The most distinctive residue at this site is an arginine on a target helix, a positive charge with a leucine beside it and a valine one turn further along. The target is an HNH endonuclease signature motif containing protein from Streptomyces, and the sequence shown may be only one of its domains.

Target: MSEPDYDFASDEPCGVHQRHTPKPSGTDLHHVWPKGMGGPDVAANKVPVCATGHQNIHRLLRALVATDGDVKPSFEKRFHPGEQKYARLGFERFKRGSL

The binder was a nanobody, numbered sequentially along the chain shown.

Starting binder: QVQLQESGGGLVAAGGSLRLSCAASGNTFNIIIMGWYRQAPGKERELVASIMKFRPPYYADSVKGRFTISRDNAKNTVYLAMASLKPEDTAVYYCAALDVDDFDFYYYPLRNPRYWGQGTQVTVSS

This is the structural model for those sequences.
């Protein structure tokens, strides 16, 4: 399957996107099940992401929560596969209430 | 751009019950947390109960076991079933809601709501 077109540029290096050279000077630890939604502050719930990846994960996660996981495929495919992976994992953890 | 409309307040005898409703309309896409505050005369507004999508509700200690909050996600409506009412439950009850647009910010149980209803009076007589 070809990579989807991205509405939101993901040029910055991070652990969510393709390998980067050189490594980014700054990444954030994203809580996969976000803290604002009750997610635990433990290593198993964290992934390094660039700012763009972080925002895109949140954008897709908002849509997943609003639709109970029934996001239009055409909308979801606009996100990088790594963003899709972590947004859906975060949604699953949030919905079930555990890692 | 979200409007909250409460209903169900009124006068009730001690030991009685009421059910409050709050319907959200407008741009409700990101409304994840809804709940109820109350304000008695001369007191600060206090969080009574709240509910986040898919998660167990929160209750203030003063109402646990007596009040039940529930949510109809399809209708963006929250309900507060109030039982075993006491005169100290007399207050204006406000529906409140928060869209979650920055998941790194801690919003639970319903911190700093962005949207408020006009309030509905609940009066519990002795």
């Amino acid at each position: 399957m070809s990579e989807p077109d991205y509405d939101f540029a993901s040029d910055e290096p991070c652990g969510v996107h393709q390998r980067h050279t050189p490594k980014p000077s700054g990444t954030d630890l994203h809580h996969v099940w976000p803290k604002g939604m009750g997610g635990p502050d433990v290593a198993a719930n964290k992934v390094p992401v660039c700012a763009t990846g972080h925002q895109n994960i949140h954008r897709l996660l908002r849509a997943l929560v609003a639709t109970d996981g029934d996001v239009k495929p055409s909308f979801e495919k606009r996100f990088h596969p790594g963003e899709q992976k972590y947004a859906r994992l975060g949604f699953e953890r949030f919905k079930r209430g555990s890692l | 751009q979200v409007q909250l409309q409460e209903s169900g307040g009124g006068l009730v005898a001690a030991g009685g019950s009421l059910r409050l409703s709050c319907a959200a309309s407008g741009n409700t896409f990101n409304i994840i947390i809804m709940g109820w505050y109350r304000q008695a005369p001369g007191k600060e507004r206090e969080l009574v109960a709240s509910i986040m999508k898919f998660r167990p509700p929160y209750y203030a200690d003063s109402v646990k076991g007596r009040f039940t909050i529930s949510r109809d996600n399809a209708k963006n409506t929250v309900y507060l079933a109030m039982a075993s009412l006491k005169p100290e439950d007399t207050a204006v009850y406000y529906c409140a809601a928060l869209d979650v647009d920055d998941f790194d910010f801690y919003y639970y149980p319903l911190r700093n709501p962005r949207y408020w209803g006009q309030g509905t009076q609940v009066t519990v007589s002795s």

Nothing here was measured in a lab: the structures were computed, and each effect was called from a prediction model's own judgement of the interface. Each candidate was compared with the template, meaning the best design so far.

The first candidate combined asparagine 30 to serine, in the binder's first loop, with arginine 55 to isoleucine, in its second. The model had not placed the template reliably, so the old contacts of both residues were unknown. The two replacements were predicted to render the binder less potent at binding the target. The new pose was no more dependable, and contacts could not explain the result. The template stayed as it was.

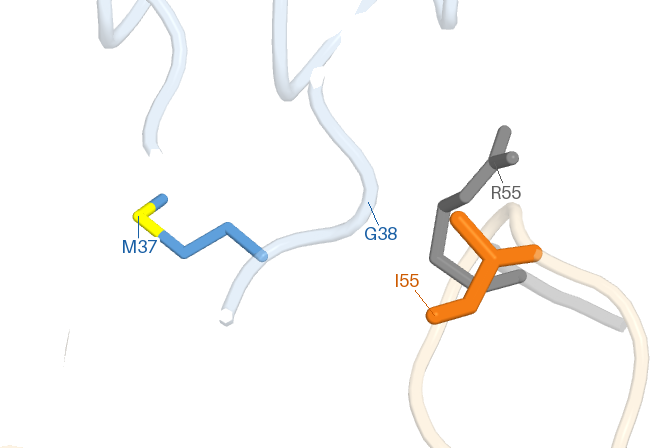
Arginine 55 to isoleucine, with the old binder laid onto the new pose: old side chain gray, new one orange, and target residues Met37 and Gly38 blue. Each close-up shows one of several predicted models, with close polar atoms joined by dashes; some don't hold up in repeat predictions, and the text doesn't count them.

The next candidate paired valine 100 to isoleucine with tyrosine 106 to aspartate, both in the binder's third loop, again with no trustworthy earlier contacts. Predicted binding to the target under this pair was improved. The binder's Ile100 now lay against target Arg62 and Val65, its backbone hydrogen-bonded to Arg62, while Asp106 sat lightly near target Lys35, Gly36, His54 and His58. An acid near a lysine is a plausible help, but the pair was not separated. Both replacements entered the template.

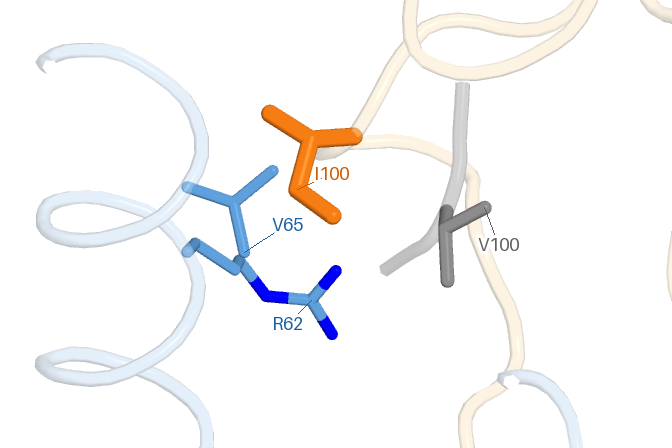
Valine 100 to isoleucine, shown with target residues Arg62 and Val65.

Phenylalanine 54 to glutamine was then joined with phenylalanine 105 to lysine. In the template, Phe54 of the second loop rested on target Asp68, Phe94 and Lys95. Phe105 of the third loop covered target Pro34, Met37, His58, Leu61 and Arg62, and shared a backbone-to-backbone hydrogen bond with Gly36. The double mutant was classed, by prediction, as affinity-reducing. Its new contacts could not be read with confidence. Polar and charged chains probably suited these largely hydrophobic surroundings less well than the rings had. The template was kept.

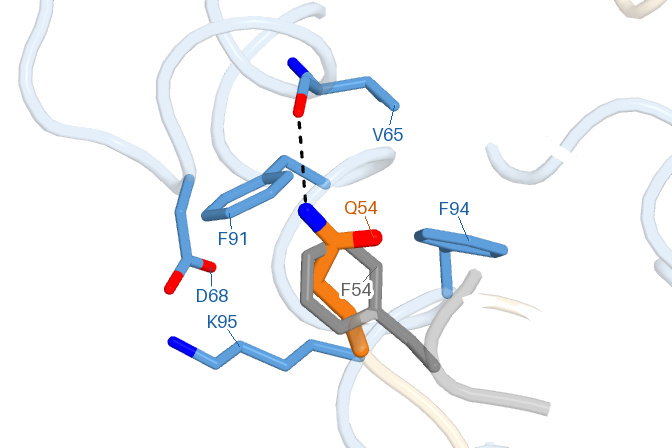
Phenylalanine 54 to glutamine, shown with target residues Val65, Asp68, Phe91, Phe94 and Lys95.

Isoleucine 100 to glycine came with phenylalanine 105 to alanine. These replaced the binder side chains resting on target Arg62 and Val65 and on the patch from Pro34 to Arg62. With both in place, the predicted hold of the binder on the target loosened. The model gave no reliable new arrangement, but the likely reason was the loss of hydrophobic bulk. Neither replacement was carried forward.

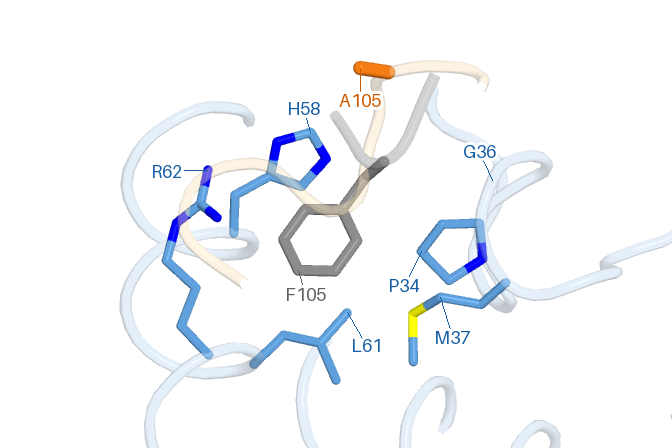
Phenylalanine 105 to alanine, laid onto the earlier design's pose, with target residues Pro34, Gly36, Met37, His58, Leu61 and Arg62.

Aspartate 101 to glutamate and aspartate 104 to glycine followed, in the same third loop. The old Asp101 only brushed target Arg62, and Asp104 only brushed Gly36. The pair's status was predicted affinity diminished versus the template. The new contacts were uncertain, and the old ones were too slight to explain the drop. Glutamate keeps the negative charge, so lost charge could matter only at 104. The template did not change.

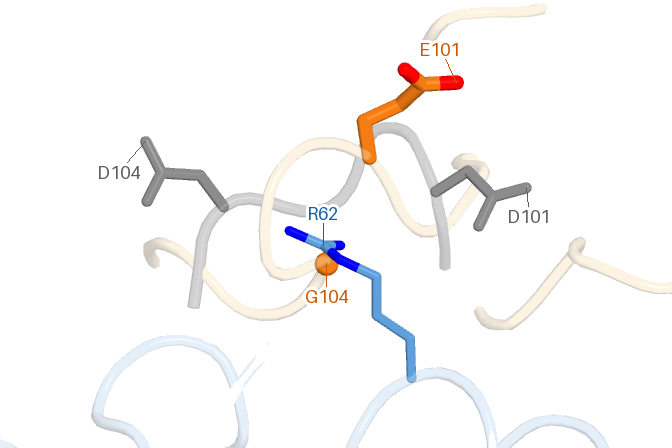
Aspartate 101 to glutamate and aspartate 104 to glycine, laid onto the earlier design's pose, with target residue Arg62.

Another candidate changed phenylalanine 105 to histidine and proline 109 to tyrosine. Phe105 still covered the target patch of Pro34, Met37, His58, Leu61 and Arg62, while Pro109 lightly met Gly36. This variant was predicted to engage the target less strongly than the template did. No dependable new pose emerged. Histidine is aromatic but more polar than phenylalanine, which may have suited the patch poorly; tyrosine 109 could also have contributed. Both were dropped.

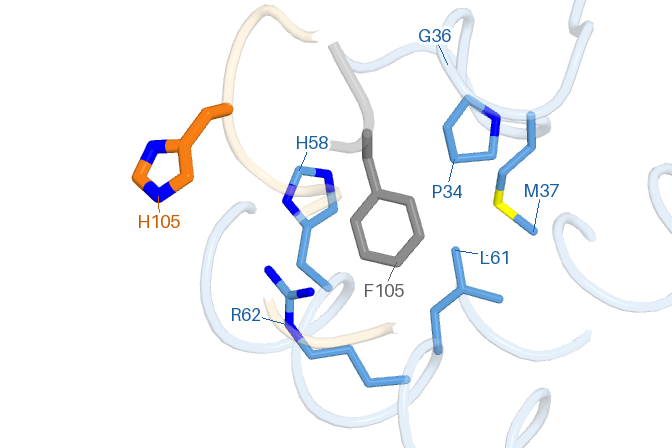
Phenylalanine 105 to histidine, laid onto the earlier design's pose, with target residues Pro34, Gly36, Met37, His58, Leu61 and Arg62.

Arginine 55 to lysine was tried with aspartate 106 to threonine. Arg55 had lain against target Phe94, and Asp106 had sat loosely by Lys35, Gly36, His54 and His58. Together the replacements were predicted to render the binder far less potent at binding the target. Where the new side chains settled was unclear. Lysine preserves the positive charge, so charge alone probably did not account for arginine's value, though the threonine, which lacks the acid, may share the blame. The template remained.

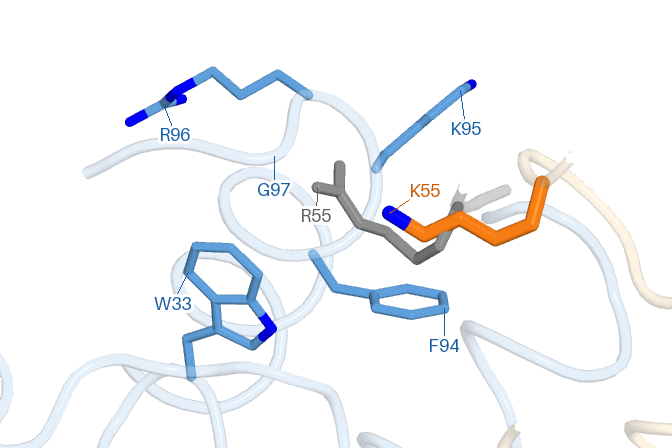
Arginine 55 to lysine, shown with target residues Trp33, Phe94, Lys95, Arg96 and Gly97.

Aspartate 106 to alanine was combined with tyrosine 107 to glutamate. Asp106 had the same light contacts near Lys35 and the histidines, and its neighbor Tyr107 skimmed target Gly36. Predicted binding to the target under the pair was impaired. The new contacts were not resolved. The acid moved one position along, and apparently that did not make up for its loss at 106. The template was retained.

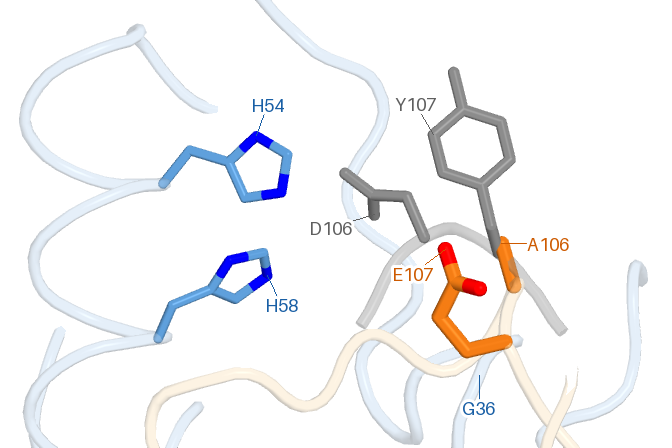
Aspartate 106 to alanine and tyrosine 107 to glutamate, laid onto the earlier design's pose, with target residues Gly36, His54 and His58.

Isoleucine 100 to valine, a return to the starting residue, was joined with aspartate 106 to asparagine. The old Ile100 lay on target Arg62 and Val65, and Asp106 hovered near Lys35. Prediction classed this double mutant as affinity-reducing. Its pose was not firm enough to compare contacts. Asparagine is close to aspartate in size but uncharged, so losing the charge is one possible cause, alongside the shorter valine. Neither was kept.

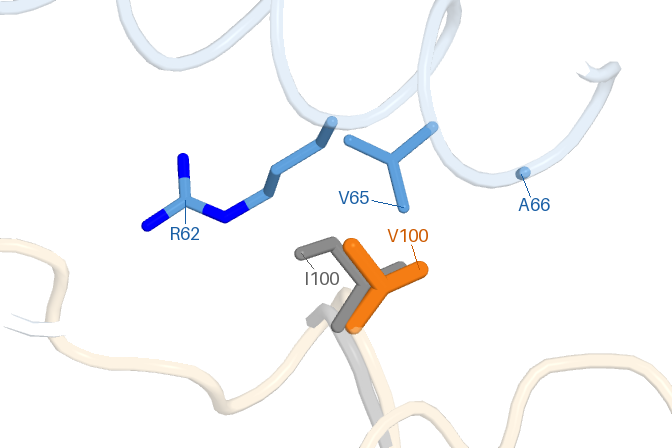
Isoleucine 100 to valine, shown with target residues Arg62, Val65 and Ala66.

Isoleucine 100 to asparagine was paired with aspartate 102 to proline. Ile100 had its usual place against target Arg62 and Val65; Asp102 had no steady contact with the target. With these replacements, the predicted hold of the binder on the target loosened greatly. The resulting contacts were again uncertain. A polar asparagine probably made a poor partner for Val65, although the proline may have disturbed the loop. The template stood.

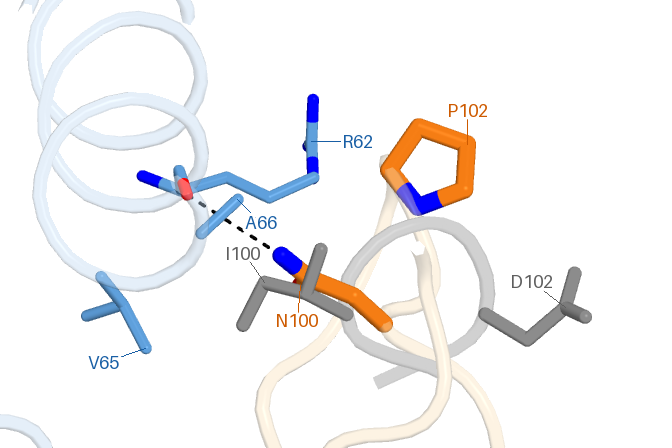
Isoleucine 100 to asparagine and aspartate 102 to proline, shown with target residues Arg62, Val65 and Ala66.

Isoleucine 31 to leucine, in the first loop, was tested with phenylalanine 105 to leucine. Ile31 had no steady target contact, while Phe105 covered the patch from Pro34 to Arg62. The status of the pair was predicted affinity improved over the template. Leu105 kept all of Phe105's contacts, including the backbone bond with Gly36, and Leu31 still touched nothing steadily. Elsewhere, the binder's Lys53 side chain gained a hydrogen bond to the backbone of target Ala66 and Phe54 reached Val65, while Ile100 lost Val65. Leucine is hydrophobic too, so the patch apparently did not require a ring. Both leucines joined the template.

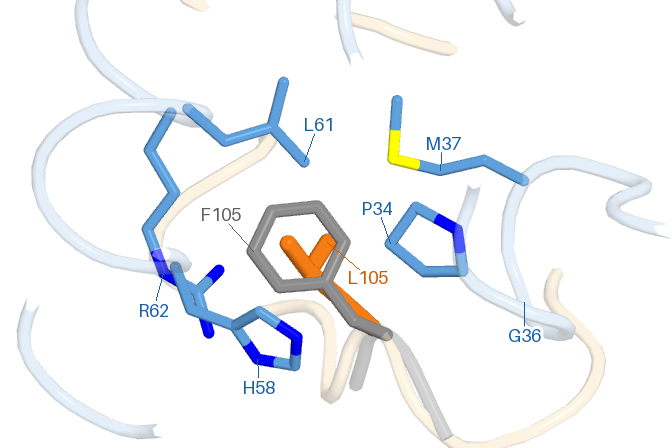
Phenylalanine 105 to leucine, shown with target residues Pro34, Gly36, Met37, His58, Leu61 and Arg62.

Isoleucine 32 to glutamate was introduced with tyrosine 108 to tryptophan. Ile32, in the first loop, had rested on target Val65, and Tyr108 had lightly approached Gly36. This variant was predicted to engage the target far less strongly than the template did. No new contact could be assigned reliably. Placing a charge beside hydrophobic Val65 is a likely problem, but the effect of tryptophan was not isolated. The template was unchanged.

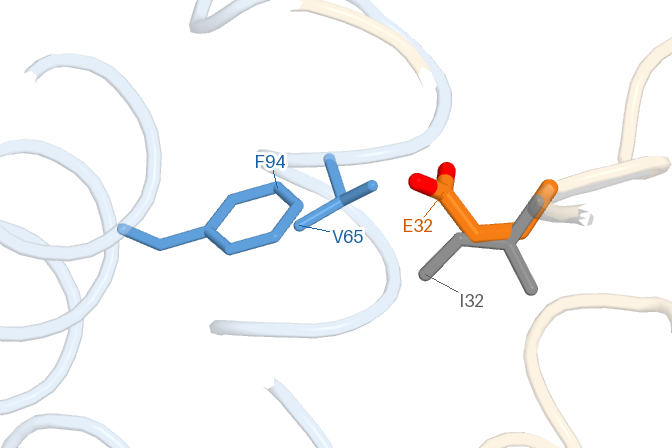
Isoleucine 32 to glutamate, laid onto the earlier design's pose, with target residues Val65 and Phe94.

Phenylalanine 54 to leucine came with tyrosine 107 to histidine. Phe54 was now set against target Val65, Asp68, Phe94 and Lys95; Tyr107 made only a glancing contact with Gly36. The pair was predicted to render the binder far less potent at binding the target. The model left the new contacts in doubt. Leucine is hydrophobic but lacks a ring, which may matter beside Phe94; histidine 107 remains a possible contributor. Both were set aside.

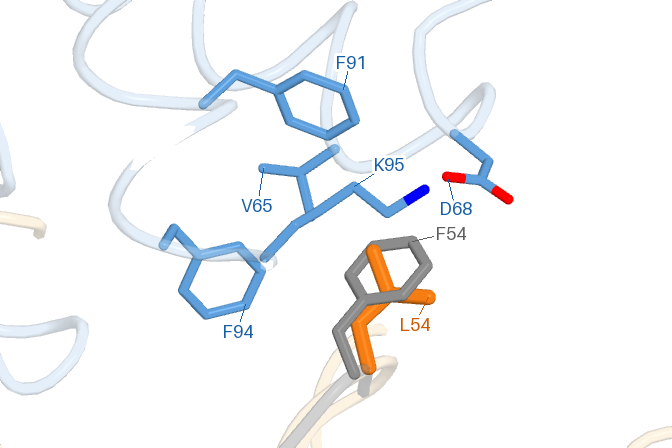
Phenylalanine 54 to leucine, shown with target residues Val65, Asp68, Phe91, Phe94 and Lys95.

Phenylalanine 29 to arginine, in the first loop, was combined with tyrosine 58 to asparagine, just past the second. Phe29 had lain on target Ala66 and Thr67, whereas Tyr58 had no steady contact. Predicted binding to the target under the pair was improved. Arg29 only grazed Ala66, and Asn58 touched nothing steadily, so the contacts do not explain the gain. Both replacements were carried forward.

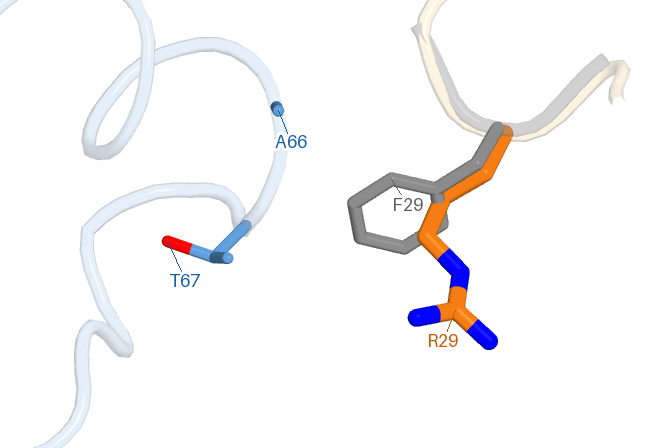
Phenylalanine 29 to arginine, shown with target residues Ala66 and Thr67.

Proline 109 to serine and arginine 114 to aspartate were tried next, in the third loop. Pro109 had lightly met target Gly36, and Arg114 had no steady contact. The double mutant was classed, by prediction, as affinity-enhancing. Neither new residue made a steady contact, and the binder's Asp106 lost a hydrogen bond to target His54, so the contacts again leave the gain unexplained. Ser109 and Asp114 became part of the template.

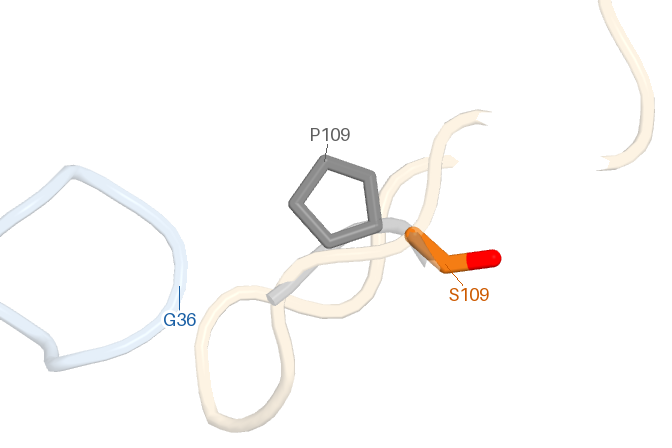
Proline 109 to serine, shown with target residue Gly36.

Isoleucine 100 to valine returned, this time with phenylalanine 103 to leucine. Ile100 lay on target Arg62 and Val65, Phe103 lay on Gly36, and both had backbone hydrogen bonds to Arg62. With these replacements, the predicted hold of the binder on the target loosened. Both backbone bonds survived, but Val100 lost Val65 and Leu103 lost Gly36. Phe54 also lost Val65, while Ile32 gained it and Leu105 gained a backbone-to-backbone bond with Lys35. The smaller side chains probably covered less of the surface. Neither was adopted.

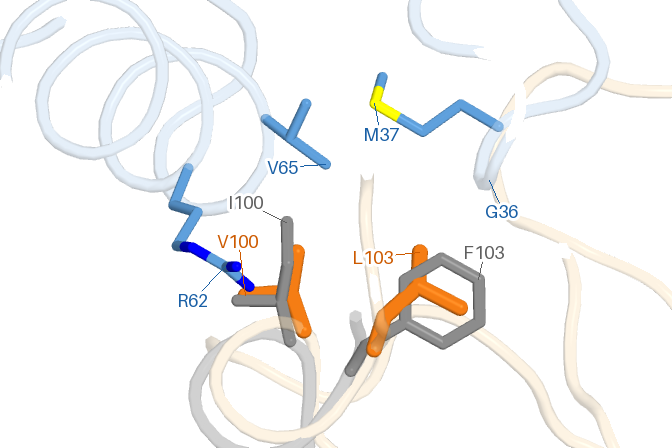
Isoleucine 100 to valine and phenylalanine 103 to leucine, shown with target residues Gly36, Met37, Arg62 and Val65.

The best design overall was therefore the template carrying Ser109 and Asp114 along with the earlier accepted replacements. It was predicted to be far better than the starting binder, with moderate confidence in its interface.

Best binder: QVQLQESGGGLVAAGGSLRLSCAASGNTRNLIIMGWYRQAPGKERELVASIMKFRPPNYADSVKGRFTISRDNAKNTVYLAMASLKPEDTAVYYCAALDIDDFDLDYYSLRNPDYWGQGTQVTVSS

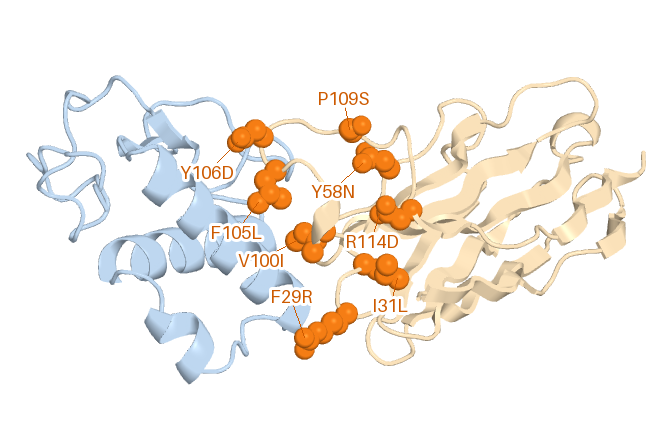
The whole complex, target pale blue and binder pale orange, with the side chains that differ from the starting binder as orange spheres.

For this target, the predictions favor a hydrophobic side chain at binder position 105, over target Pro34, Met37, His58 and Arg62: leucine served well, while lysine, alanine and histidine appeared in weaker candidates. They favor phenylalanine at 54, against Val65, Phe91 and Phe94, over glutamine or leucine. Isoleucine at 100 looks preferable to glycine, asparagine or valine, and phenylalanine at 103 to leucine.

Arginine at 55 lies on Phe94 and its side chain bonds to that residue's backbone; isoleucine and lysine both accompanied losses. Lys53 adds side-chain bonds to the backbone of Val65 and Ala66, though it was never varied. Aspartate at 106 is favored over threonine, alanine or asparagine, even though its contacts are light. The designs to avoid are those that put polar or shrunken side chains at 54, 100 or 105, or a charge at 32 near Val65. Because replacements came in pairs, these remain leanings for single positions, and the gains accompanying changes at 29, 58, 109 and 114 have no clear explanation in the contacts.